# Nanobody design against an iron complex transport ATP-binding protein

The target was an iron complex transport system ATP-binding protein from Pseudomonadota, or possibly one domain of it. The site was a mostly helical surface with adjoining loops, and the binder was a nanobody (VHH). All structures and outcomes here were predicted, and none came from a binding measurement.

Target sequence: MSITGIELSTENLALAPDGHRLVDCLNWQVKRGEFWCILGQNGVGKSSLLYALGGLLPLESGRVLLDGVPLAEWPAQELALKHGLMPQQQVDHCSCKVLATVLSGRFPDPDVIGSGNSVNHAVAHAALASVGLTHKADMDVSTLSAGERQRVALATLLVQDPALMLLDEPVAHQDASQQLAMMRFIRELASKHTVISACHDIDLAARFATHVLVLAEGRHWLGTADDVLTVDILQQAFDCRFELKVSGSARSFIPY

Starting nanobody: AVQLQASGGGFVQPGGSLRLSCAASGFGGIGLIMGWFRQAPGKEREFVSSIGIYFGNTNYADSVKGRFTISRDNSKNTVYLQMNSLRAEDTATYYCAKTFLGPGARLETYWGQGTQVTVSS

In silico complex, binder last:
Amino acid sequence: MSITGIELSTENLALAPDGHRLVDCLNWQVKRGEFWCILGQNGVGKSSLLYALGGLLPLESGRVLLDGVPLAEWPAQELALKHGLMPQQQVDHCSCKVLATVLSGRFPDPDVIGSGNSVNHAVAHAALASVGLTHKADMDVSTLSAGERQRVALATLLVQDPALMLLDEPVAHQDASQQLAMMRFIRELASKHTVISACHDIDLAARFATHVLVLAEGRHWLGTADDVLTVDILQQAFDCRFELKVSGSARSFIPY
Amino acid sequence: AVQLQASGGGFVQPGGSLRLSCAASGFGGIGLIMGWFRQAPGKEREFVSSIGIYFGNTNYADSVKGRFTISRDNSKNTVYLQMNSLRAEDTATYYCAKTFLGPGARLETYWGQGTQVTVSS
């Protein structure tokens, strides 16, 4: 077992980014080895919470702590090294090759003819291979599909190796078989990292997450996926009826 | 400690087939890729084929494309290399390898002890 992740906690956290309180009085403990999915309807605040945990959105009140140290007390440079973010949409401000994008996770030495360049390229190529994009290393990122851009983002996080991984809808652009592959990969990452993901898919969260945070307007539920993912809680959070179907260890929550 | 056990080598005539297997055990990290390399006497070790652990994506050296097929059985932590239409130039010791990321995104590759493939009339 190599590097352990980082513990994250919130104390009386409140978010109101446009004057509307999205999260109120959140007291949350995320331990090393846990894979948390944040669930809830679109617009309930999943992405806002994720970005606030990364120090990218201001808090209305309360605080976020990494290993017991408030985010506000972390030097900005050190905080940037502790966490990595996969945003919902990968927006590229410049035309870059796929390999260069992945290498950016290591902040490569400009003097790449020297000793470090071949090692960084080997790591980046291995990361690309693990997400099935070896053959696209020399292509421009702008030519990739949305699903391929998500995989480039995952490869970049692998190369960065942050203690905390914040993933915003990491499977949204993958087909069904690729969603399962991605979730298995993310679950394995949680063995070494602290992983928190905003997710739309209740069934994938039920299958792969250790813990969930369910957000609804004015309330939240948190705990193990088994305890929190119930028909009653999901009906309250999503304002529709659900039927639970169980096949072996798999649970499906079917809206009707 | 990572241990890789390769097997399935042997003597075969040109045009014949062999299936290599590699069982992996004792892992302590996040694996990325498993694959096969080979080394003929007096030559450098060369890439043969690889498979991504999570997405199942495959890659092949040009010299073996269309003749070799890599596959994986995740339930057994085993990869296979089906080698068809074997040629004398395929004679080598075949090594399986697993690549993973260690701390600080350091790339680490572990090697099996190898299995001999001999293609001769």
């Amino acid at each position: 077992m190599s590097i352990t992740g980082i513990e994250l906690s919130t104390e009386n956290l409140a978010l109101a980014p446009d004057g509307h309180r999205l999260v109120d009085c959140l007291n949350w403990q995320v331990k090393r080895g846990e894979f948390w999915c944040i669930l809830g309807q679109n617009g309930v605040g999943k992405s806002s919470l994720l970005y606030a945990l990364g120090g990218l959105l201001p808090l209305e009140s309360g605080r976020v702590l990494l290993d017991g140290v408030p985010l506000a007390e972390w030097p900005a440079q050190e905080l940037a090294l502790k966490h990595g973010l996969m945003p919902q949409q990968q927006v590229d401000h410049c035309s870059c090759k796929v390999l260069a994008t992945v290498l950016s996770g290591r902040f490569p030495d400009p003097d790449v003819i020297g000793s470090g360049n071949s090692v960084n390229h080997a790591v980046a190529h291995a990361a690309l291979a693990s997400v099935g994009l070896t053959h696209k290393a020399d292509m421009d990122v702008s030519t990739l599909s949305a699903g391929e851009r998500q995989r480039v983002a995952l490869a970049t996080l692998l190369v960065q190796d942050p203690a905390l991984m914040l993933l915003d809808e990491p499977v949204a652009h993958q087909d069904a078989s690729q969603q399962l592959a991605m979730m298995r990969f993310i679950r394995e990452l949680a063995s070494k990292h602290t992983v928190i993901s905003a997710c739309h898919d209740i069934d994938l969260a039920a299958r792969f997450a250790t813990h969930v945070l369910v957000l609804a307007e004015g309330r939240h539920w948190l705990g193990t996926a088994d305890d929190v993912l119930t028909v009653d809680i999901l009906q309250q959070a999503f304002d529709c009826r659900f039927e639970l179907k169980v096949s072996g260890s798999a649970r499906s929550f079917i809206p009707y | 400690a990572v241990q890789l056990q390769a097997s399935g080598g042997g003597f075969v005539q040109p045009g014949g087939s062999l299936r290599l297997s590699c069982a992996a055990s004792g892992f302590g990290g996040i694996g990325l890729i498993m694959g096969w390399f080979r080394q003929a006497p007096g030559k450098e070790r060369e890439f043969v084929s690889s498979i991504g652990i999570y997405f199942g994506n495959t890659n092949y050296a040009d010299s073996v494309k269309g003749r070799f097929t890599i596959s994986r059985d995740n339930s057994k932590n085993t990869v296979y290399l089906q080698m068809n239409s074997l040629r004398a130039e395929d004679t080598a010791t075949y090594y399986c390898a697993k690549t993973f990321l260690g701390p600080g995104a350091r790339l680490e590759t572990y090697w099996g002890q190898g299995t001999q493939v001999t293609v001769s009339s």

Residues are numbered sequentially along each chain, not by an antibody scheme. Each trial mutated the current lead, the best design up to that point.

## CDR1 against the helices

In trial 1, the CDR1 mutation L32N underperformed the starting design in silico. Binder Leu32 had rested against target Ala126, Ser130 and Phe185, whereas asparagine found no stable partner. Contacts shifted elsewhere too, and binder Leu101 left target Leu158 for Ala127. A polar amide was probably a poor match for this largely nonpolar patch, and Leu32 stayed.

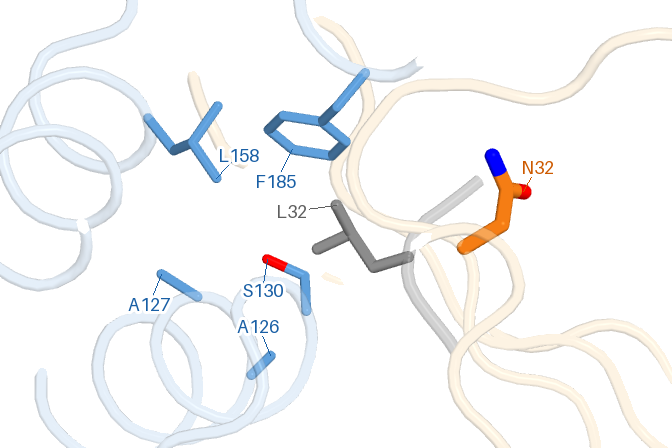
L32N near target Ala126, Ser130 and Phe185, with the old side chain in gray, the new one in orange and target residues in blue. These views use one predicted model apiece and draw its polar contacts as dashes; some don't hold up in repeat predictions, and the text doesn't count them.

## CDR2 across the helices and the Gly132 loop

Trial 2 made N57M, and the modelled interface deteriorated sharply. Binder Asn57 had hydrogen-bonded to the backbone of target Ala129 and lain against Gly132. With methionine, the nanobody could not be placed reliably, so there were no new contacts to interpret. A long nonpolar side chain may have been ill suited to a spot beside polar backbone groups. The mutation was dropped.

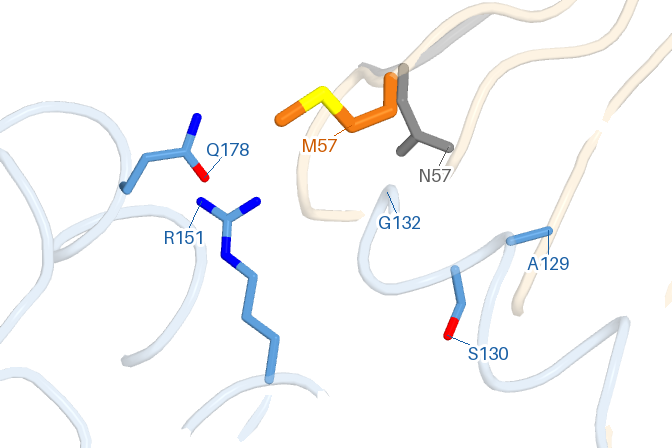
N57M beside target Ala129, Ser130 and Gly132.

The pair Y54L and F55V, in trial 3, underperformed the starting design by a wide margin in silico. Binder Tyr54 had covered target Arg184, Phe185 and Glu188, while binder Phe55 had sat among target Val131, Arg151, Gln178, Ala181 and Met182. The mutant gave no trustworthy binding geometry. Smaller aliphatic side chains perhaps could not replace the broad surfaces of the rings, although the trial did not separate the two mutations. Both aromatics were retained.

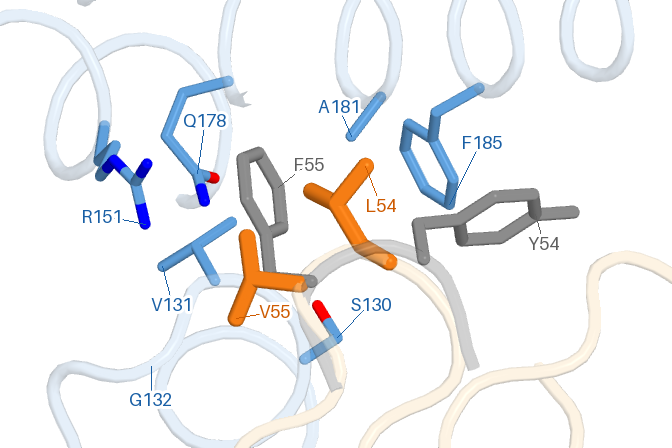
Y54L and F55V with target Val131, Arg151, Gln178, Ala181 and Phe185.

## CDR3 near Asp161, with positions in CDR1 and CDR2

P103A, in trial 4, left the modelled interface essentially unchanged. Binder Pro103 in CDR3 had only grazed target Asp161, and alanine made no lasting contact, so there seemed to be little to lose. A new contact between binder Phe27 and target Met1 brought no evident benefit, and the starting design remained the current lead.

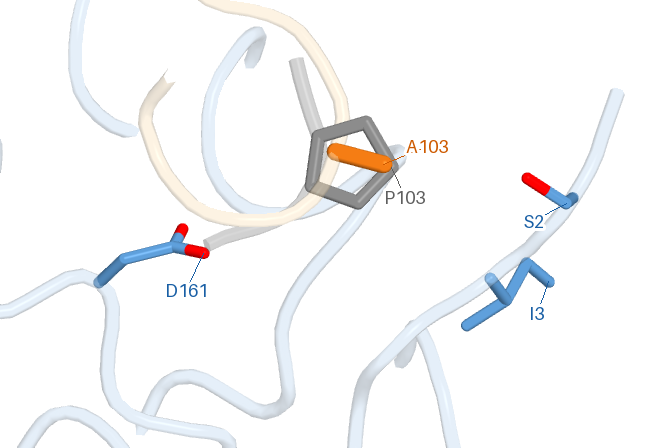
P103A near target Ser2, Ile3 and Asp161.

Trial 5 combined N57G with P103S, and the modelled interface improved. Binder Gly57 gave up the hydrogen bond to target Ala129 and only brushed Gly132. Binder Ser103 lightly touched target Ser2 and Lys192 as well as Asp161. Elsewhere, binder Phe55 gained contact with target Phe185, and binder Ala105 lost contact with target Val159. These contacts did not readily explain the gain, and this trial alone could not assign it to either mutation. Both were carried forward.

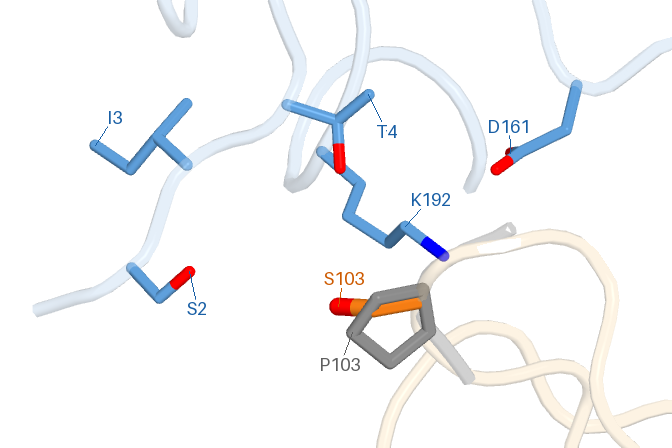
P103S with target Ser2, Asp161 and Lys192.

In trial 6, I33G together with S103P greatly underperformed the current lead in silico. Binder Ile33 in CDR1 had packed against target Ala126 and Ala129, while binder Ser103 had made only glancing contacts. The mutant had no dependable placement on the target. Glycine would remove nonpolar cover from the two alanines and might loosen CDR1, but the returning proline could also have contributed. Neither mutation was kept.

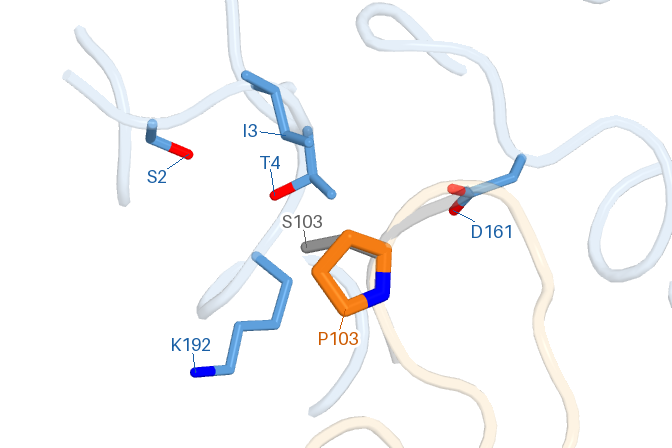
S103P with target Ser2, Asp161 and Lys192.

## CDR3 at Leu158

With L101M in trial 7, the design outperformed the current lead in silico and replaced it. Binder Leu101 had contacted target Leu158. Methionine kept that contact and also reached target Val123, although binder Ala105 stopped packing against target Asp161. The longer, more flexible side chain plausibly bridged the two hydrophobic residues better than branched leucine.

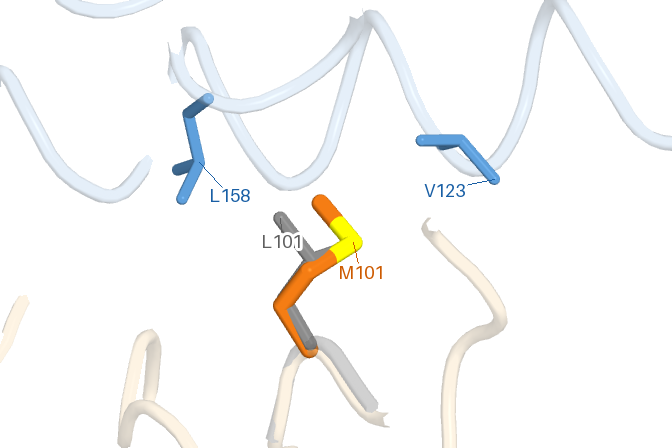
L101M with target Val123 and Leu158.

## CDR2 along the Gly132 to His135 loop

The modelled interface improved with G57D in trial 8. Where binder Gly57 had scarcely met target Gly132, aspartate packed against Gly132 and Thr134. It also hydrogen-bonded to the target backbone at Leu133 and Thr134, and to the Thr134 side chain. Nearby, binder Phe55 gained contact with target Gly132, and binder Asn59 with target Thr134 and His135. A short carboxylate can accept hydrogen bonds from backbone amides and a hydroxyl, which probably anchored CDR2 to this loop. Asp57 joined the current lead.

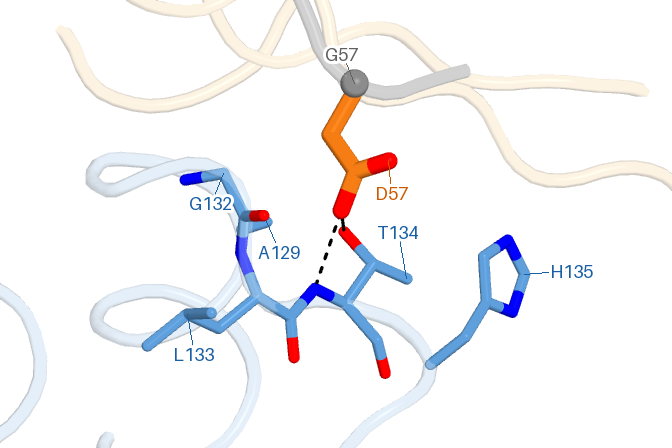
G57D beside target Gly132, Leu133, Thr134 and His135.

Trial 9 introduced N59S, which performed on a par with the current lead in silico. Binder Asn59 had leaned on target Thr134 and His135, and serine only skimmed them, while binder Phe27 picked up target Met1. Close packing at position 59 therefore seemed to contribute little. Asn59 stayed.

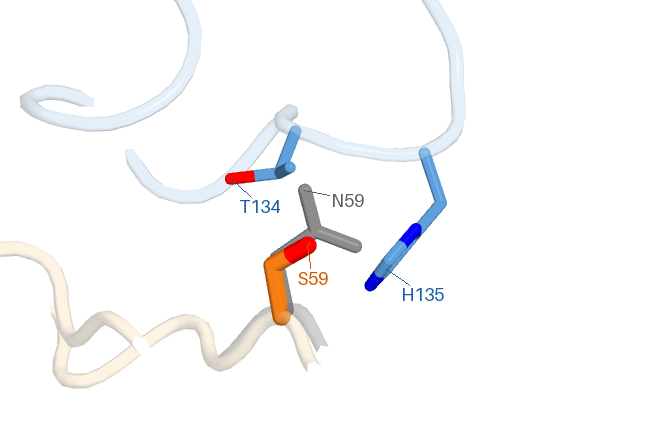
N59S next to target Thr134 and His135.

## CDR1 and CDR3 around Lys192

I30Q, in trial 10, made no appreciable difference in silico. Binder Ile30 had lain against target Glu188, Leu189 and Lys192. Glutamine contacted target Leu158, Phe185, Glu188 and Leu189, and hydrogen-bonded to the backbone of Phe185 and Leu189. Binder Phe27 and Gly31 also gained contacts. The cost of burying a polar amide may have offset these additions, and the mutation was not adopted.

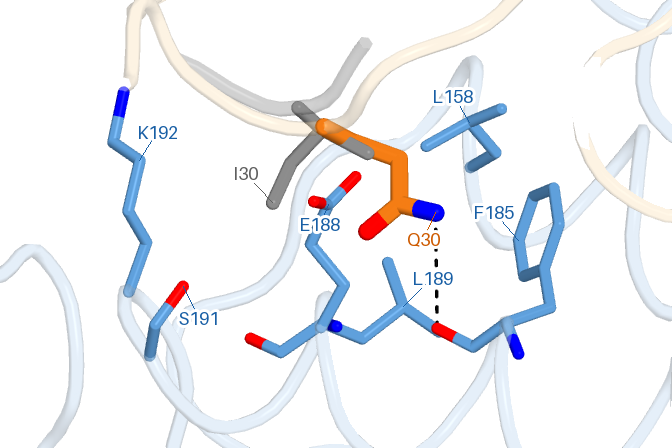
I30Q among target Leu158, Phe185, Glu188, Leu189 and Lys192.

Trial 11 made S103P alone, and the modelled interface held level, so Ser103 remained. Serine and proline both made only faint contact with target Asp161 and Lys192. This indifference suggested that N57G had driven the gain in trial 5 and I33G the loss in trial 6, though the surrounding sequence had changed since then.

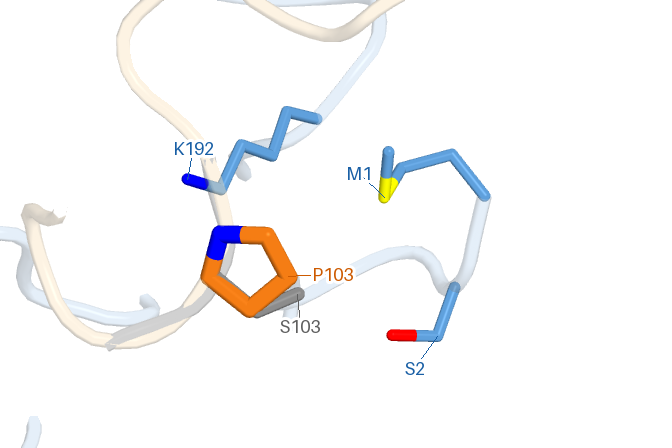
S103P near target Met1, Ser2 and Lys192.

In trial 12, G102N roughly matched the current lead in silico. Binder Gly102 had just reached target Lys192, and asparagine added only a light touch on Asp161. The backbone of binder Gly104 gained a hydrogen bond to target Arg106, binder Ala105 shifted its packing from target Asp161 to Val159, and binder Met101 lost target Val123. These exchanges may have cancelled out, and Gly102 was retained.

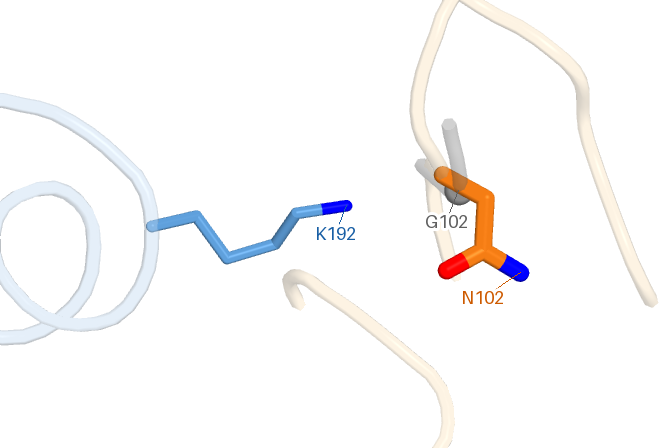
G102N beside target Lys192.

## CDR2 around Ala129 to Thr134

The modelled interface deteriorated with F55L in trial 13. Leucine preserved the contacts of binder Phe55 with target Val131, Gln178, Ala181 and Met182, but lost Gly132 and Arg151. The larger, flat ring probably filled this space better and may have interacted favorably with the arginine's charged group. Phe55 stayed.

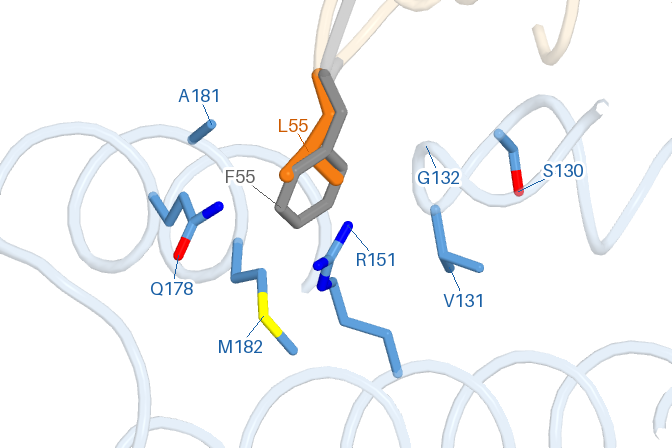
F55L among target Val131, Gly132, Arg151, Gln178, Ala181 and Met182.

Trial 14, D57S, underperformed in silico and was not carried forward. Serine still met target Gly132 but lacked the aspartate's hydrogen bonds to Leu133 and Thr134. Its binder neighbors also lost contacts: Phe55 with target Gly132, Asn59 with target Thr134, and the Thr58 backbone with target His135. A small polar group was apparently no substitute for the carboxylate's reach and geometry.

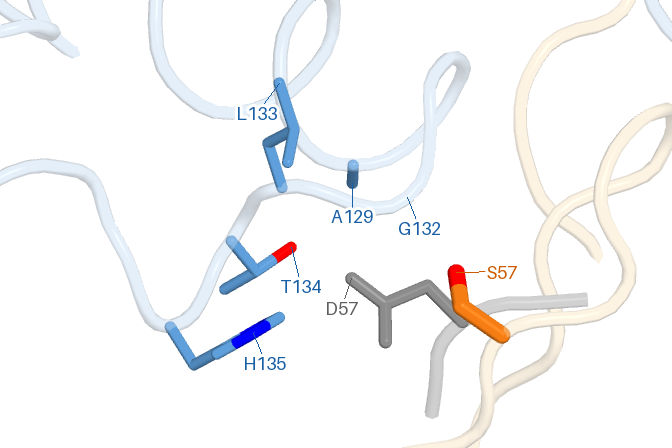
D57S beside target Gly132, Leu133, Thr134 and His135.

With G52V in trial 15, the modelled interface deteriorated severely. Binder Gly52 had been in marginal contact with target Ala129, and valine pressed against Ser130. Despite gains at binder Tyr54, Gly104 and Ala105, binder Ile33 lost target Ala126 and Ala129, and binder Phe55 lost target Gly132. The branched side chain likely acted as a wedge or distorted CDR2. Gly52 was kept.

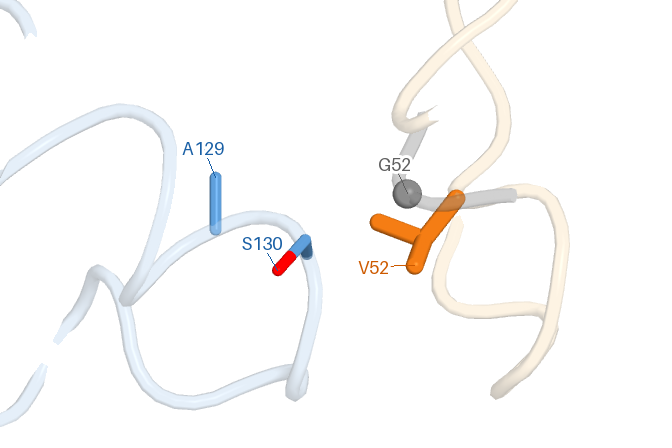
G52V next to target Ala129 and Ser130.

## The whole interface

The best design came from trial 8 and carried N57D, L101M and P103S relative to the start. It far outperformed the starting nanobody in silico, and its interface was predicted with confidence.

Final nanobody: AVQLQASGGGFVQPGGSLRLSCAASGFGGIGLIMGWFRQAPGKEREFVSSIGIYFGDTNYADSVKGRFTISRDNSKNTVYLQMNSLRAEDTATYYCAKTFMGSGARLETYWGQGTQVTVSS

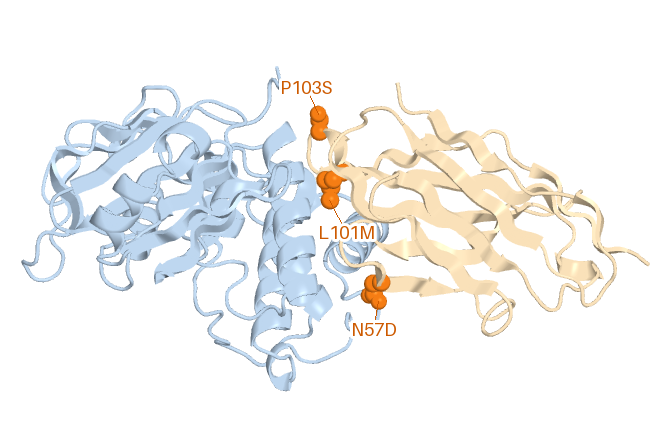
The final complex, with the target in pale blue, the binder in pale orange and side chains that differ from the start as orange spheres.

The predictions favored nonpolar cover over the target's helices. Binder Leu32 and Ile33 provided it around target Ala126, alongside the untested Leu107, and binder Met101 spanned target Val123 and Leu158. Binder position 55 did better with an aromatic ring by target Val131, Arg151 and Met182. Binder Tyr54 lay on target Phe185 and Glu188 but was never mutated alone. At the target's Gly132 to Thr134 loop, the preferred partner was a short hydrogen-bond acceptor, aspartate, at binder position 57.

Binder positions 30, 59, 102 and 103 tolerated the substitutions tried without clear gain, even where contacts were added. The predictions argued against a polar amide at 32, added bulk at 52, smaller aliphatic residues at 55, methionine or serine in place of aspartate at 57 and, less directly, glycine at 33.